The target is a bacterial nucleotide pyrophosphohydrolase, or possibly one domain of it. The site is a mostly helical surface next to the N-terminal loop, with hydrophobic side chains set among acidic ones.

Target sequence: MKITKEAFNDLIQIERNAQDEKWGEQRHSDEKWLAIILEELGETAEAVLEKNDEALLAEAVQVAAVLQNWVTSRDFFFKTETDNREPHQ

The binder is a nanobody, and it starts as: QVQLVESGGGLVQAGGSLRLSCAASGSITGVLIDGWYRQAPGKQRELVAAIIGYNQIDYADSVKGRFTLSRDNAKNTVYLQMNSLKPEDTAVYYCNVLARKTYWGQGTQVTVSS

Here is the predicted structure of the unmutated complex.
Amino acid sequence: MKITKEAFNDLIQIERNAQDEKWGEQRHSDEKWLAIILEELGETAEAVLEKNDEALLAEAVQVAAVLQNWVTSRDFFFKTETDNREPHQ
Amino acid sequence: QVQLVESGGGLVQAGGSLRLSCAASGSITGVLIDGWYRQAPGKQRELVAAIIGYNQIDYADSVKGRFTLSRDNAKNTVYLQMNSLKPEDTAVYYCNVLARKTYWGQGTQVTVSS
Repeated sequence: MKITKEAFNDLIQIERNAQDEKWGEQRHSDEKWLAIILEELGETAEAVLEKNDEALLAEAVQVAAVLQNWVTSRDFFFKTETDNREPHQ
Repeated sequence: QVQLVESGGGLVQAGGSLRLSCAASGSITGVLIDGWYRQAPGKQRELVAAIIGYNQIDYADSVKGRFTLSRDNAKNTVYLQMNSLKPEDTAVYYCNVLARKTYWGQGTQVTVSS
């Protein structure tokens, strides 16, 4: 069974919907989000070592869902000027 | 405890049709894959058809063009329409759902007489 790019995007959305239903809006520091992702990656590695494809798919979807949640849960502040602008003093 | 309940199996003549249904007894959130497997006597269980996410449907080569998998989200029910049935389709058919954990139905017998 091969999972298409489109189907995998669907799986991420399905998981995001389930998380929101259970936990509501989550707010974490960047450090906490990263720790959650590292924990999920550890579980992904375990699934690989055990050759458990059901767990592997579920954990991969979890990693992607947490990344999406992290990025969409915070504001980004992008620079609007280049570093080559001369200061006025 | 959520249980999967299959229905629609039975005895049918070759060339005939059956429609299998799989309904969940309660809500399962986070369904990643659902569909049907089958196991004939003395053989390993094999995938028949699966829905992955919302729109990807995979079929075993032996059933392509004859079987159609569909889902009714309002009823939490997955259907397998089996047309042009052959004696080789004789098996126990199992509903399967992959979510936070894996669910299996108890199976329904499909027997296709020649």

All structures and binding outcomes here are computed predictions, not experimental measurements. Residues are numbered sequentially along each chain, not by an antibody scheme. Every mutation is in the nanobody, and each variant is built on and compared with the running best, initially the starting design.

## Variant 1: Q56L

Q56L, in CDR2, is disfavored by the calculation. The glutamine hydrogen-bonds to the backbone of target K2 and T4 and to the T4 side chain. Leucine rests against target E6 and A7, but its side chain cannot form hydrogen bonds, which probably explains the loss. Binder Y54 also loses its backbone hydrogen bond to target D10, and binder I33 leaves target L57.

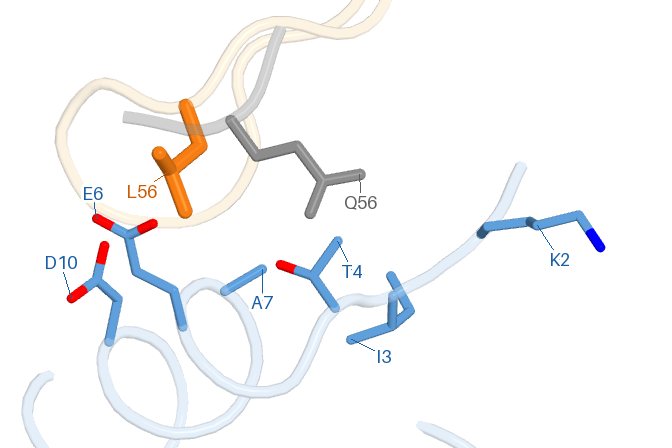
Q56L near target K2, T4, E6 and A7, with the old side chain gray, the new one orange and target residues blue. These views use one predicted model apiece and draw its polar contacts as dashes; the text follows the consensus of the predictions, so the two can differ.

## Variant 2: I33A and Y54L

With I33A in CDR1 and Y54L in CDR2, predicted affinity falls sharply. Beforehand, I33 touches target L57, and Y54 lies against target D10 and I14. Both replacements are smaller and may give up useful packing, but the variant cannot be placed reliably on the target, so its contacts are unknown.

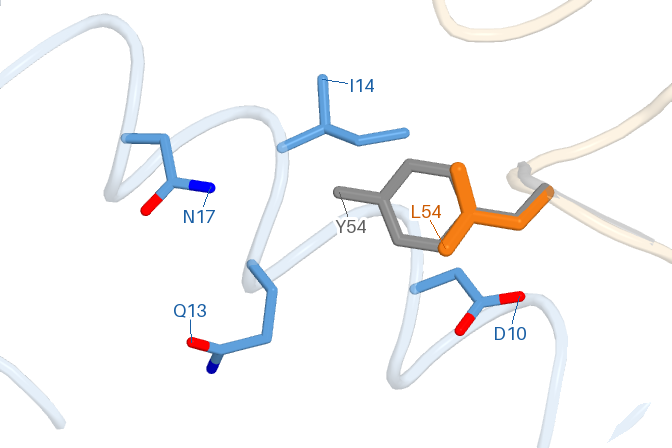
Y54L beside target D10, Q13, I14 and N17.

## Variant 3: I52R and T102R

I52R in CDR2 and T102R in CDR3 come out far behind in the prediction. I52 sits among the hydrophobic target residues M1, I3 and L11, while T102 hydrogen-bonds to target E54. No dependable binding arrangement emerges for the variant. A long, charged arginine seems ill suited to the greasy patch, though either mutation could be responsible.

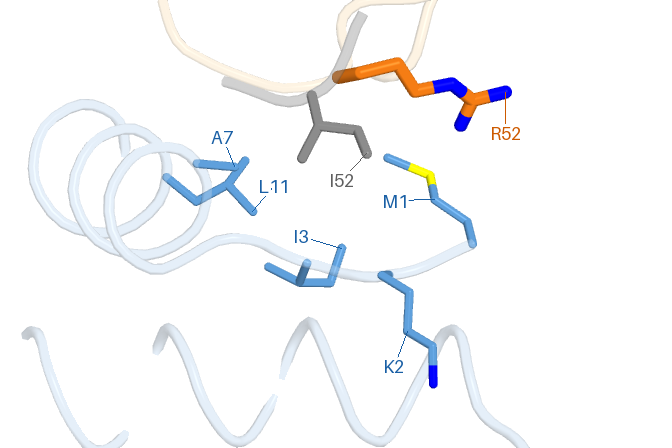
I52R with target M1, I3, A7 and L11.

## Variant 4: L32N

The CDR1 mutation L32N is inferior by the score. Leucine spans target L11 and A58, whereas asparagine reaches only L11. A new contact between binder I52 and target A7 does not compensate. This hydrophobic spot appears poorly served by a short, polar side chain.

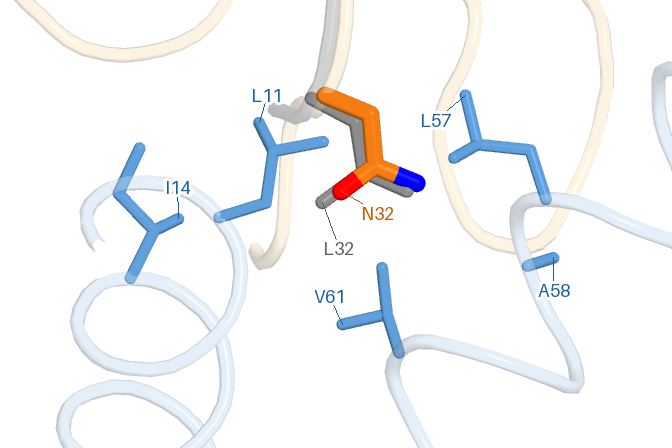
L32N facing target L11, I14, A58 and V61.

## Variant 5: G53R and D58W

The CDR2 pair G53R and D58W is strongly disfavored by the calculation. G53 only grazes target D10, L11 and I14, as D58 does target M1 and K2. There may be too little room for such bulky replacements, especially at the glycine, but the modelled complex is too uncertain to tell.

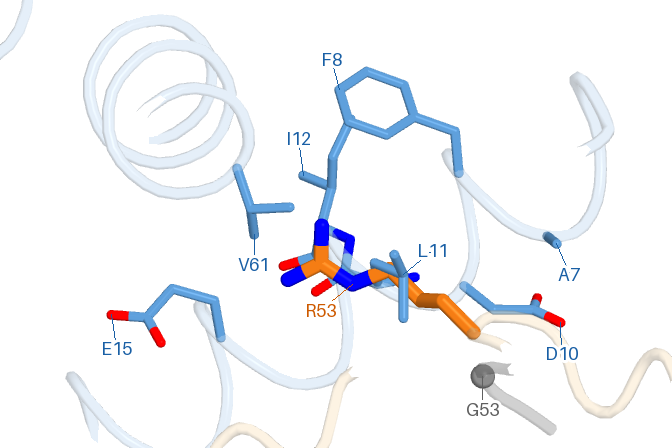
G53R, laid onto the earlier design's pose, near target A7, D10, L11 and E15.

## Variant 6: Y54W and D58L

With Y54W and D58L, predicted affinity falls. Tryptophan keeps the backbone hydrogen bond to target D10 and the packing against D10 and I14, and it also reaches Q13. Leucine settles against target M1, which the aspartate hardly meets. These added contacts do not explain the decline.

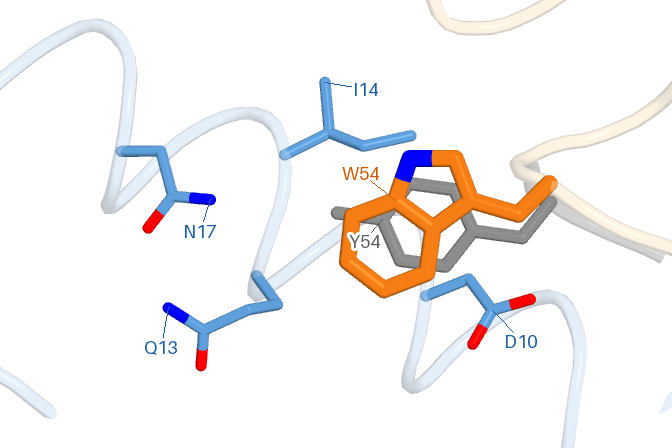
Y54W alongside target D10, Q13 and I14.

## Variant 7: L32Y

L32Y comes out ahead in the prediction and becomes the running best. Tyrosine keeps leucine's contacts with target L11 and A58, extends to I14 and V61, and hydrogen-bonds to E15. Its ring can cover hydrophobic surface while its hydroxyl meets a carboxylate, which likely suits this mixed patch. The gain comes even though binder I33 loses target L57 and binder I52 loses target L11.

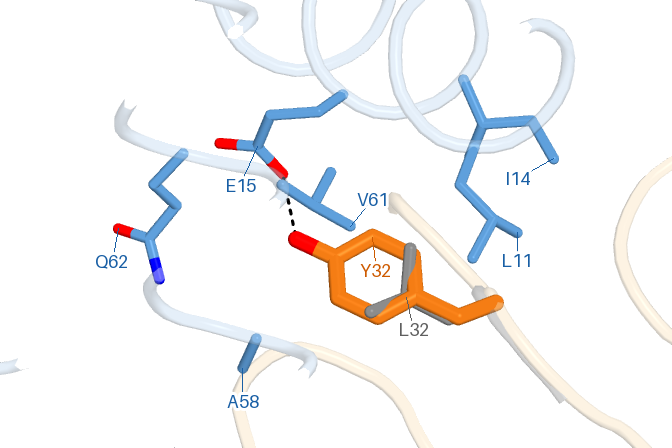
L32Y among target L11, I14, E15, A58 and V61.

## Variant 8: T102S

T102S leaves predicted affinity about the same and is not kept. In the running best, T102 only brushes target E54, while serine hydrogen-bonds to it. Such a bond may be worth little when water can satisfy the same groups.

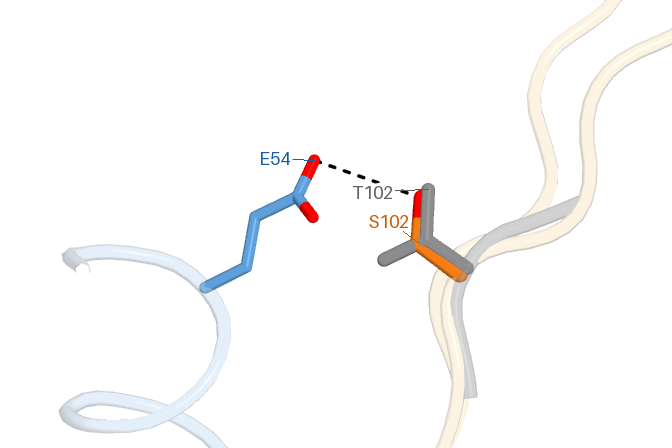
T102S next to target E54.

## Variant 9: A99S

A99S, in CDR3, is roughly level by the score, so alanine stays. Both side chains make only marginal contact with target A58, and the added hydroxyl finds no target partner. Binder Y32 picks up packing against target E15, to no evident benefit.

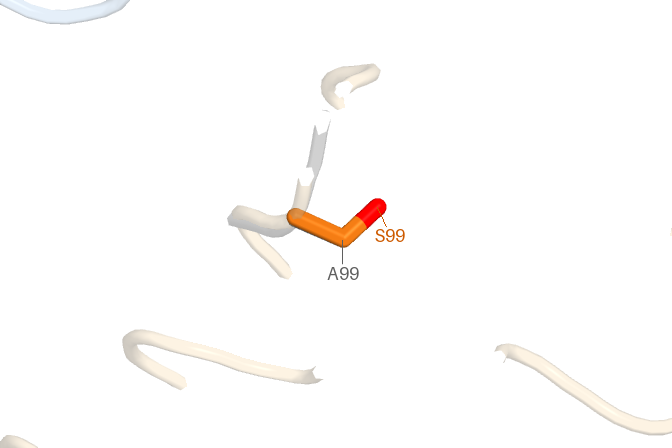
A99S, with no target residue close enough to be drawn.

## Variant 10: Y32S and A99K

Together, Y32S and A99K are heavily disfavored by the calculation. Serine retains just a faint touch on target L11, giving up the tyrosine's broad packing and its hydrogen bond to target E15. Lysine, like alanine, scarcely meets target A58. Losing the ring is the likelier cause, although the lysine may contribute.

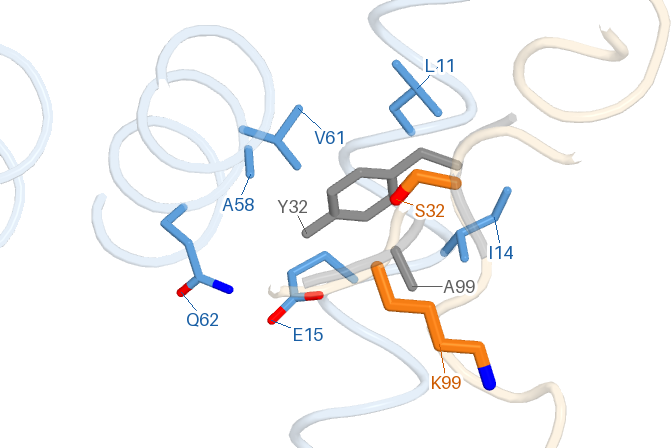
Y32S and A99K with target L11, I14, E15, A58 and V61.

## Variant 11: D58Q and R100K

D58Q with R100K comes out behind in the prediction. In CDR3, R100 forms a salt bridge with target E15 and both packs against and hydrogen-bonds to target Q62. Lysine keeps the charge but only skims Q62, suggesting that arginine's reach and flat, branched tip matter.

Binder Q58 gains a hydrogen bond to the backbone of target K2, and binder Y32 gains one to target Q62. Meanwhile, binder Q56 trades its bonds to the target backbone at K2 and T4 for one at A7. With so much rearranged, neither mutation can take the blame alone.

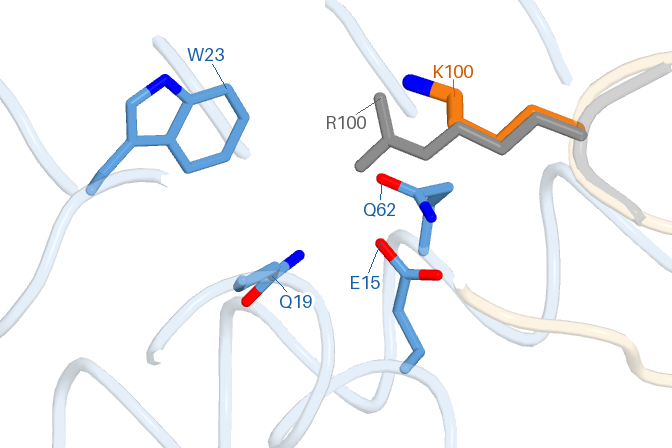
R100K near target E15, Q19, W23 and Q62.

## Variant 12: T29F and D34T

With the CDR1 mutations T29F and D34T, predicted affinity rises, and both join L32Y in the running best. T29 hardly reaches target A18 and E21, but phenylalanine lies against A18, Q19, K22 and W23. An aromatic ring can pack well with tryptophan and with the hydrocarbon stems of glutamine and lysine. Binder position 34 has no lasting target contact before or after, and binder I33 loses a contact with target M1. The phenylalanine is the plausible source of the gain, though it is not tested alone.

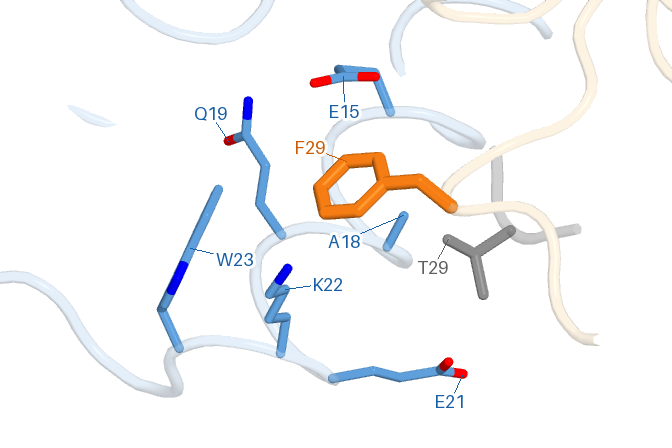
T29F beside target A18, Q19, E21, K22 and W23.

## Variant 13: T34M and N55K

T34M and N55K make no appreciable difference to the prediction, and neither is carried forward. Methionine, like threonine, has no steady contact with the target. In CDR2, lysine replaces asparagine's glancing contact with target D10 by a salt bridge to target E6. The cost of pulling water from those charges may offset their attraction.

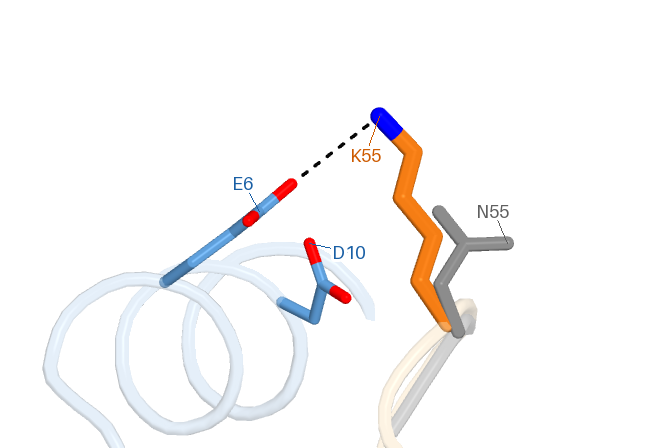
N55K with target E6 and D10.

## Variant 14: F29Y and Y32L

The combination of F29Y and Y32L is far inferior by the score. Y29 loses the phenylalanine's packing and only grazes target A18 and E21. L32 holds target L11 and A58 but gives up I14, V61 and the hydrogen bond to E15. Binder I52 regains target L11 and binder T102 bonds to target E54 again, while binder R100 slips off target Q62. Undoing L32Y probably costs something, and F29Y may add to it.

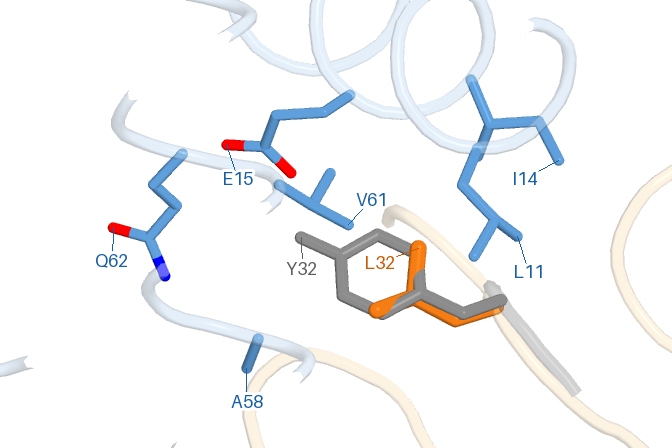
Y32L facing target L11, I14, E15, A58 and V61.

## Variant 15: F29Y and G30P

Pairing F29Y with G30P, also in CDR1, lowers predicted affinity. Tyrosine packs against target A18 and E21 and hydrogen-bonds to E21, but leaves Q19, K22 and W23. Proline rests on target I14, E15 and A18, where glycine makes little contact, and binder R100 ends up near the like-charged target K22. The hydroxyl may draw the ring away from its patch, or the rigid proline may reshape the loop.

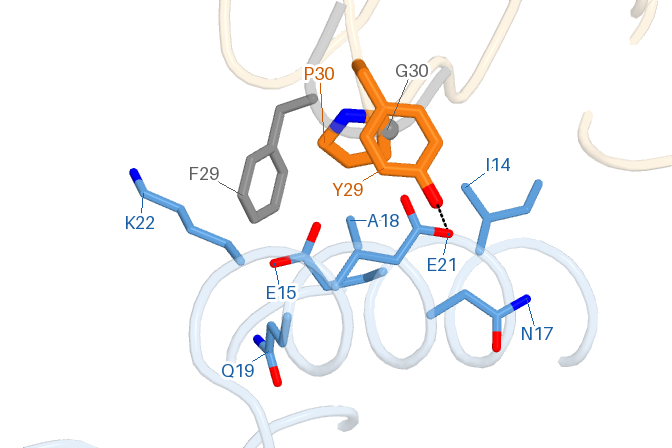
F29Y and G30P near target I14, E15, A18, E21 and K22.

## Variant 16: R100Y

R100Y comes out far behind in the prediction. Arginine's salt bridge to target E15 and its packing against Q62 disappear, and tyrosine makes no stable contact in their place. Binder F29 also shifts from target A18, Q19 and K22 toward E21. This suggests that the arginine both pairs with a charge and helps keep CDR1 seated.

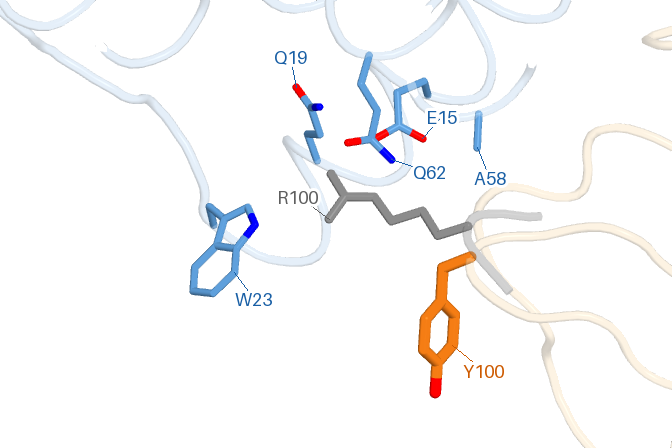
R100Y with target E15, Q19, W23 and Q62.

## What this target wants

The overall best is variant 12, carrying T29F, L32Y and D34T. It is far ahead of the starting design in the prediction, and its interface is modelled with confidence.

Final sequence: QVQLVESGGGLVQAGGSLRLSCAASGSIFGVYITGWYRQAPGKQRELVAAIIGYNQIDYADSVKGRFTLSRDNAKNTVYLQMNSLKPEDTAVYYCNVLARKTYWGQGTQVTVSS

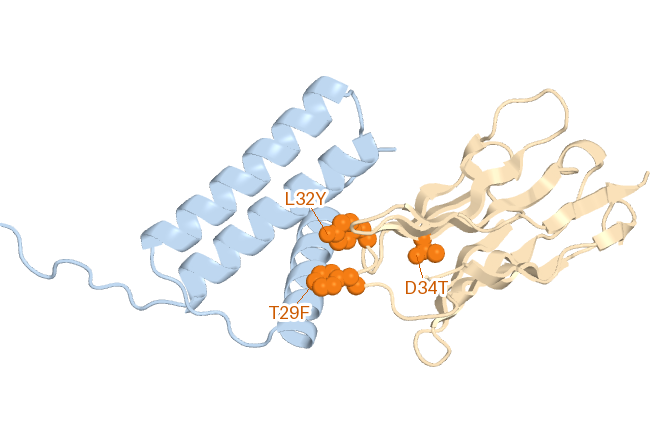
The whole final complex, with the target pale blue, the binder pale orange and the side chains changed by T29F, L32Y and D34T as orange spheres.

The predictions favor aromatic side chains in CDR1. Tyrosine at binder position 32 covers target L11, I14, A58 and V61 while bonding to E15, and phenylalanine at binder position 29 lies along target A18, Q19, K22 and W23. In CDR3 they favor arginine at 100, paired with target E15. In CDR2 they favor keeping glutamine at 56 to hydrogen-bond with the target's N-terminal loop and, on the weaker evidence of paired mutations, hydrophobic I52, small G53 and aromatic Y54. Binder L47 and L98 also pack at the interface but are untested.

The calculations argue against smaller side chains at 32, replacing the arginine at 100 and swapping the amide at 56 for a hydrophobic group. Variants with tyrosine at 29 or arginine at 52 or 53 also fall behind, though always alongside another mutation. Extra polar contacts from positions 55 and 102 bring no clear predicted gain.